Refining a nanobody against a methyltransferase domain-containing protein

Our starting design is a 113-residue nanobody, modelled against strands, loops and a helix of a methyltransferase domain-containing protein. Every structure and outcome here is computed, with nothing measured in a laboratory.

Target sequence: MVQGTDAAIGSAYDARAAEYVELAGAIEQMDARDAAVIAAWRDATPGRLLDAGCGPGHWTEFLGTGGREARGVDLSAEFIATARTRHPDVPFDLGTFRDLPLDGGSVGGILAWYSLIHTPPADLPEILAEFRRVLAPGGSILIGFFDGEPREPFSHAVAPAYFWSGDALAGLLTDAGFTVVSSETRGREQGEISARPHGSLVARKR

Starting nanobody, numbered sequentially: DVQLQASGGGSVQAGGSLRLSCVASQNVFSSNNAGWYRQVPGSQRERVALIYDDSTFVAGSVEGRFTISRDNAKNSIYLQMNNLKPEDSAVYYCRAVGWKKYWGQGTQVTVSS

In the binder's CDR2, Y52 rests against the target's helical R84, while D53 and D54 form salt bridges to it. In CDR3, W99 lies among target R48, L49, E69, A70, R71, L102 and V107. Binder R95, V97 and K101 gather around target D89, and K100 meets target E69.

Q: Y52 leans on target R84, and G98 grazes target R71 and P91. Is Y52Q+G98A favourable or unfavourable for binding?

A: Favourable, by prediction. Q52 stays against target R84 and hydrogen-bonds to T85 and the A81 backbone, while CDR1 gains contacts. The added hydrogen bonds may help, though neither change is tested alone. This mutant becomes the incumbent, the design we build on.

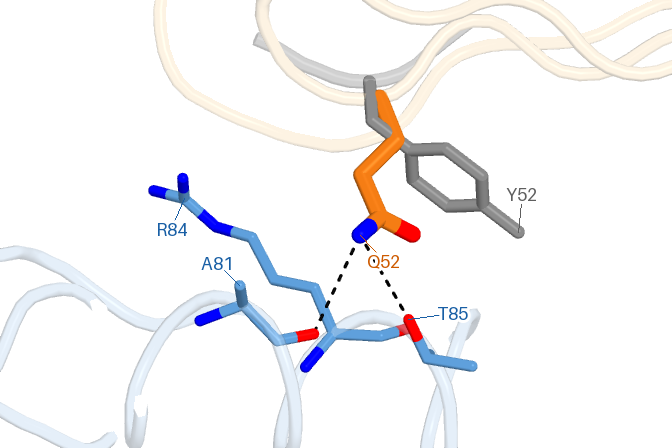
Y52Q beside target A81, R84 and T85, with the old side chain gray, the new orange and target residues blue. Only one of the repeated predictions is pictured each time, with dashes for its possible hydrogen bonds; a bond that most other predictions lack is treated as absent in the text.

Q: D53 pairs with target R84. If D53A were made, would binding suffer?

A: No, predicted binding actually improves, and we keep the change. A53 only brushes R84. Perhaps the salt bridge does not repay the cost of stripping water from aspartate.

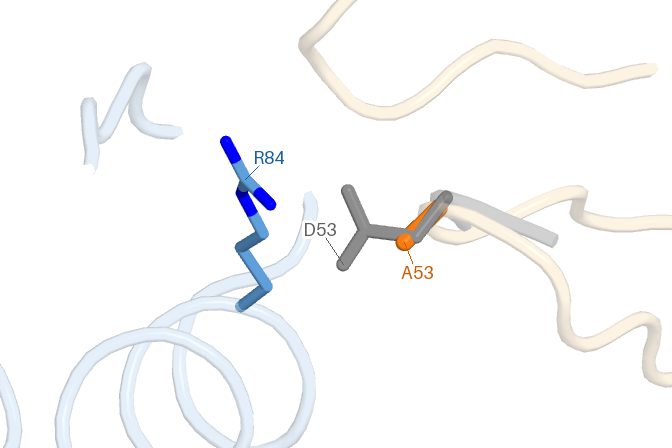
D53A beside target R84.

Q: N32 touches target P91 and hydrogen-bonds to D93 and the F92 backbone; binder L50 has no lasting contact. What is the expected outcome of N32R+L50V?

A: Probably much weaker binding. No reliable pose emerges. Arginine may be too long here, or valine may disturb the nanobody's own packing.

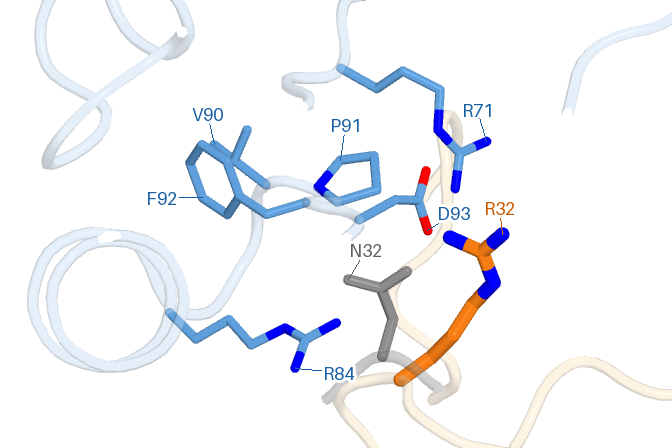
N32R overlaid on the earlier pose, near target P91, F92 and D93.

Q: S55 makes no consistent target contact. Is S55T favourable or unfavourable?

A: Unfavourable, as modelled. T55 finds no partner either, but binder Q52 loses its hydrogen bond to target A81. The branched side chain may nudge CDR2.

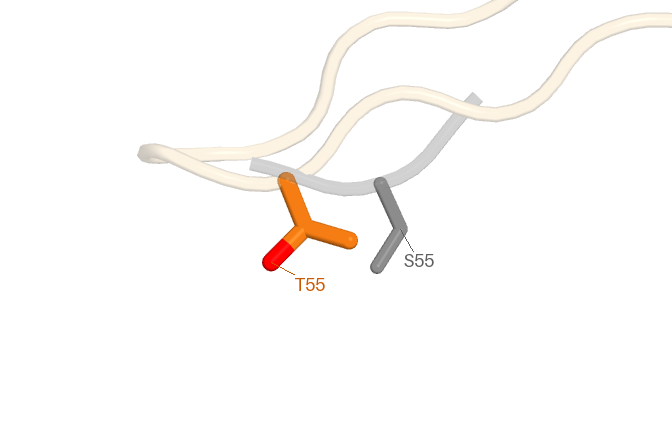
S55T, with no target residue close enough to draw.

Q: N33 hydrogen-bonds to the target backbone at R84 and P88, V97 covers target D89, V90 and P91, and K100 meets target E69. Would binding suffer with N33Q+V97L+K100R?

A: No, it is predicted to improve, giving a new incumbent. L97 covers the same patch and R100 adds a salt bridge to E69, while Q33 merely skims R84. Binder N32 shifts to target R71, and Q52 gains hydrogen bonds to target R84 and the F92 backbone. Fuller packing and charge pairing may outweigh the lost CDR1 contacts, but we cannot apportion credit.

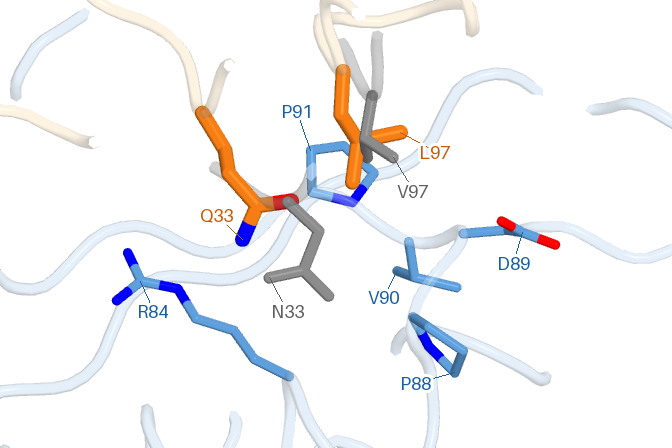
V97L and N33Q with target R84, P88, D89, V90 and P91.

Q: N32 hydrogen-bonds to target R71, Q52 to target R84, F92 and D93, and R100 pairs with target E69. What should we expect from N32Q+Q52K+R100T?

A: Probably a large loss of binding. The mutant cannot be placed with confidence. Lysine may repel R84, and threonine cannot supply the charge that complements E69.

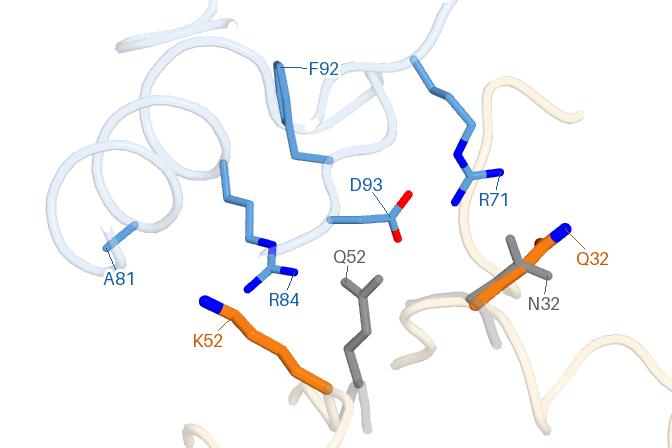
Q52K and N32Q overlaid on the earlier pose, near target R71, R84, F92 and D93.

Q: A98 skims target R71 and P91, and W99 fills the patch around target L49 and A70. Is A98L+W99Q favourable or unfavourable?

A: Unfavourable, the prediction says. The nanobody sits differently, with L98 on target V2 and Q99 grazing target G4 and T5. Losing the broad aromatic ring plausibly removes an anchor.

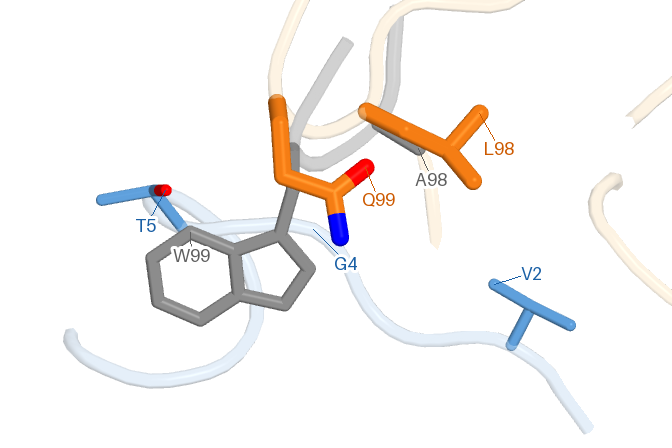
W99Q and A98L near target V2, G4 and T5, with the old binder laid onto the new pose.

Q: Binder S55 and V58 lack steady contacts, while K101 forms a salt bridge with target D89. Would S55T+V58Y+K101P hurt binding?

A: No, predicted binding holds steady, and the incumbent stays. T55 and Y58 remain unengaged, and P101 hardly reaches D89. W99 gains target L102 as R100 loses its packing against E69. The contacts do not explain why S55T is tolerated here.

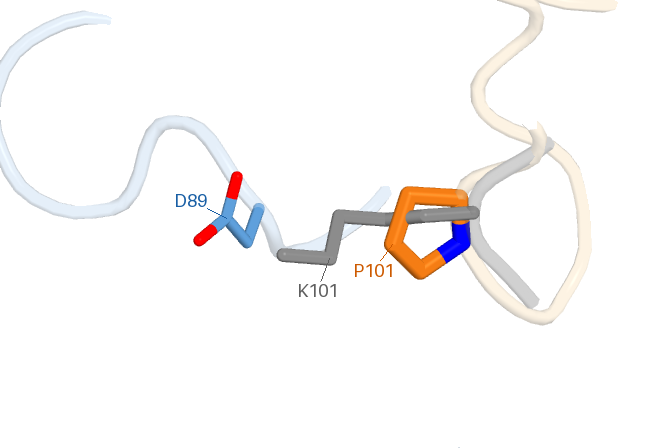
K101P beside target D89.

Q: With K101 still paired to target D89, what is the expected outcome of K101P alone?

A: Probably unchanged binding, so we keep lysine. The same contact shifts recur, tying them to proline. The extra tryptophan packing may offset the lost salt bridge.

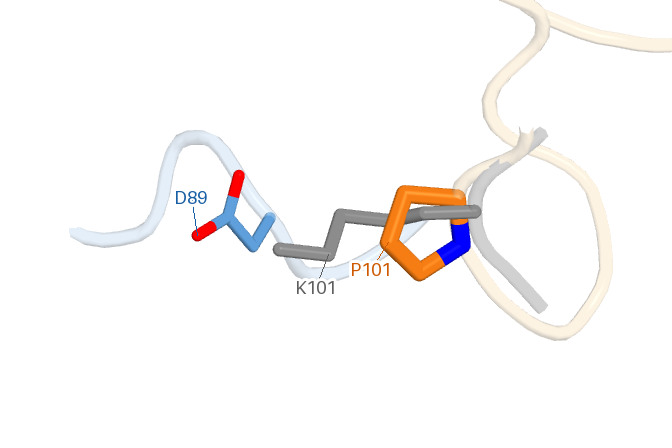
K101P and target D89.

Q: S31 brushes target R71 and D93, while R95 pairs with target D89 and hydrogen-bonds to the P88 backbone. Is S31Y+R95I favourable or unfavourable?

A: It is computed to be unfavourable. Y31 scarcely meets D93, and I95 has no stable contact. Losing arginine's polar interactions is the likelier cause.

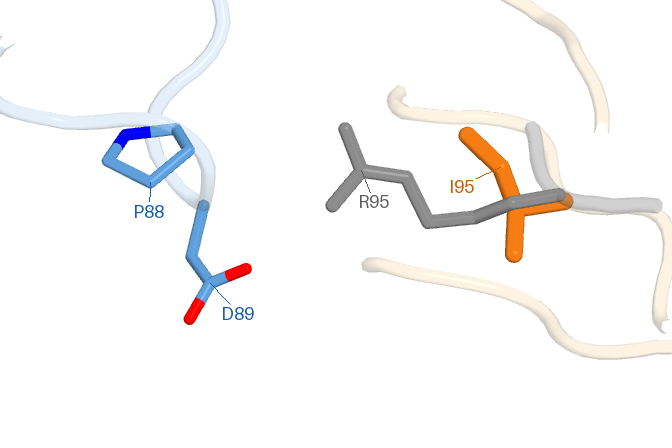
R95I with target P88 and D89.

Q: S31 and A98 lightly touch target R71, and W99 spreads across the patch around target L49. Would binding suffer with S31L+A98N+W99Q?

A: Yes, predicted binding suffers badly, with no dependable pose. Both mutants carrying W99Q fall behind, which implicates the tryptophan without isolating it.

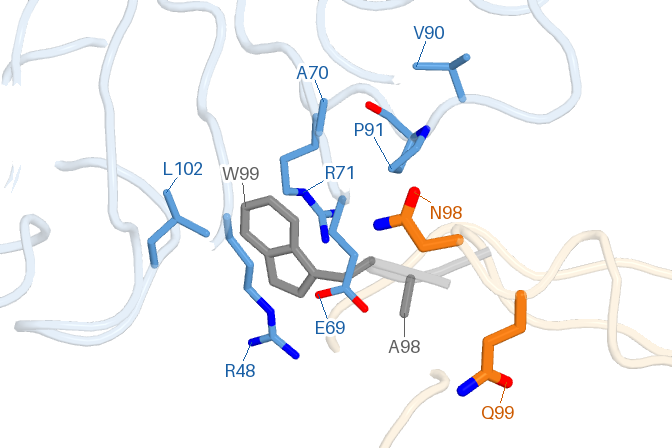
W99Q and A98N overlaid on the earlier pose, near target R48, E69, A70, R71 and P91.

Q: Return to K101 and its salt bridge with target D89. What do we expect of K101S?

A: Probably greatly diminished binding. No convincing pose appears. The missing charge alone cannot explain this, since proline is tolerated. Perhaps proline compensates by holding the loop in shape, as serine cannot.

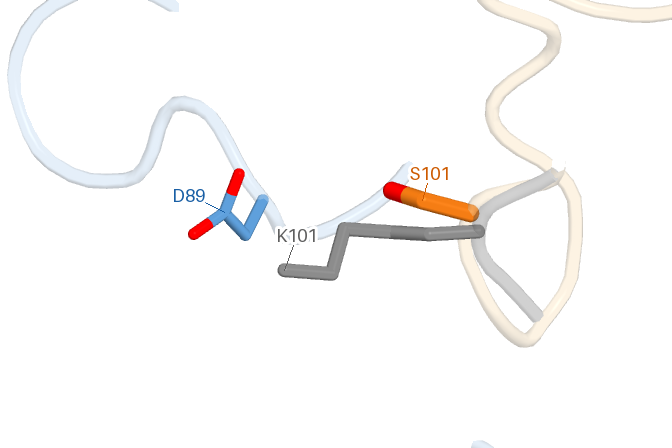
K101S overlaid on the earlier pose, beside target D89.

Q: N32 hydrogen-bonds to target R71, and R100 pairs with target E69. Is N32G+R100G favourable or unfavourable?

A: Strongly unfavourable in the prediction, which leaves the pose uncertain. Glycine removes both side chains and may also loosen both loops.

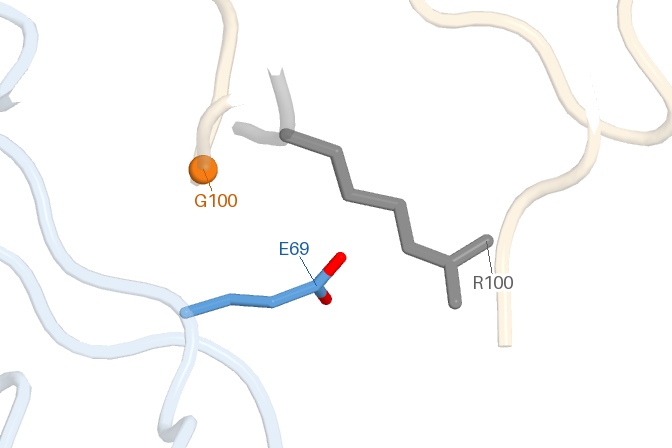
R100G beside target E69.

Q: Binder V58 has no regular partner, A98 grazes target R71 and P91, and K101 pairs with target D89. Would V58Y+A98D+K101P weaken binding?

A: No, it is expected to hold steady, and the incumbent remains. D98 forms a salt bridge with R71, Y58 stays unengaged, and the shifts seen with proline return. The new charge pair may only just cover its cost in lost hydration.

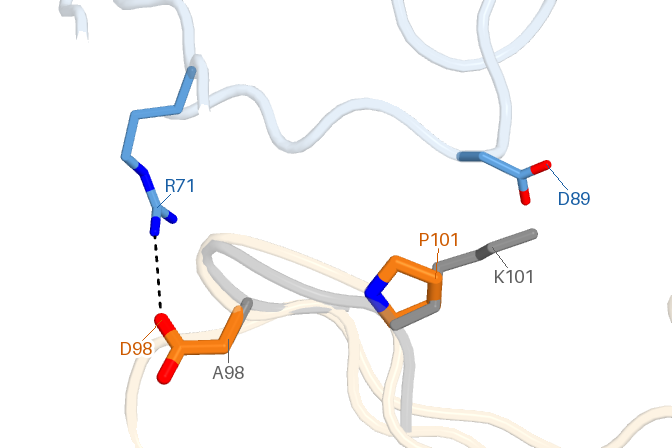
A98D and K101P with target R71 and D89.

Q: R95 holds target P88 and D89, while A98 sits lightly by target R71 and P91. What is the expected outcome of R95K+A98W?

A: Probably far weaker binding. K95 keeps the salt bridge but loses the backbone hydrogen bond. W98 lies against target R48, its backbone hydrogen-bonding to R71, but the pose shifts and binder Q52 loses its hydrogen bonds. The bulky ring may lever CDR2 out of position.

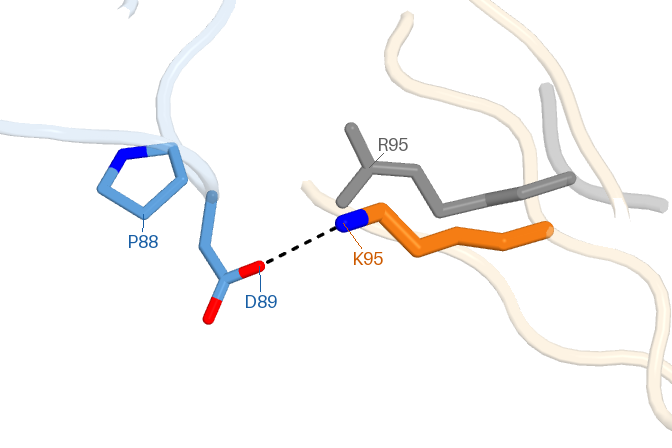
R95K with target P88 and D89.

Q: L97 nestles against target D89, V90 and P91. Is L97F favourable or unfavourable?

A: Very unfavourable, as computed, with no trustworthy pose. Valine and leucine both fit, so the rigid ring is probably too large or awkwardly shaped.

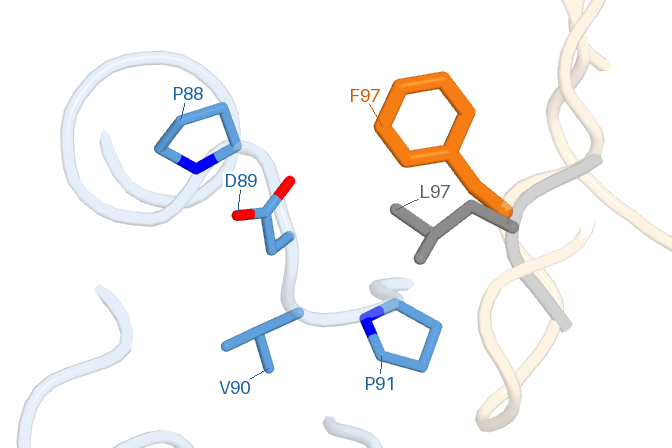
L97F overlaid on the earlier pose, near target P88, D89, V90 and P91.

The best design overall carries N33Q+Y52Q+D53A+V97L+G98A+K100R. Its predicted binding is far better than the start's, with moderate confidence in the interface.

Final sequence: DVQLQASGGGSVQAGGSLRLSCVASQNVFSSNQAGWYRQVPGSQRERVALIQADSTFVAGSVEGRFTISRDNAKNSIYLQMNNLKPEDSAVYYCRALAWRKYWGQGTQVTVSS

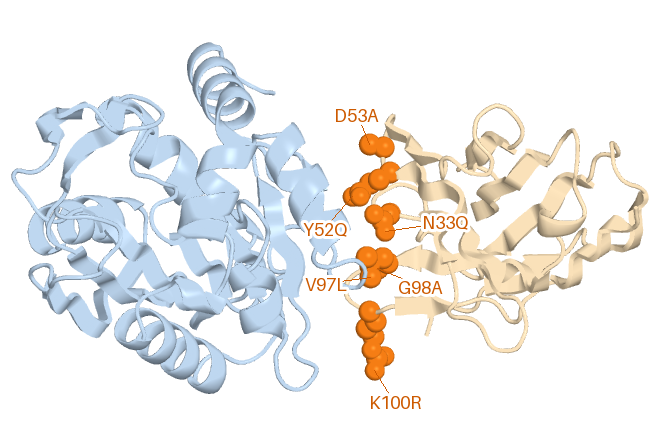
The final complex, with the target pale blue, the binder pale orange and the changed side chains as orange spheres.

So what does this target want? The predictions favour a broad aromatic at binder position 99, on the patch around target L49 and A70, and a medium aliphatic at 97, against target V90 and P91. They favour arginine at 95 and 100, facing target D89 and E69 respectively, with lysine or proline at 101. Neutral amides suit 32, facing target R71, and 52, facing target R84, F92 and D93. Alanine serves at 53 and 98.

They disfavour phenylalanine at 97, serine at 101, aspartate at 53 and S55T on its own. Combined changes also warn against bulk at 98, positive charge at 32 or 52, and stripping away the side chains at 95, 99 or 100.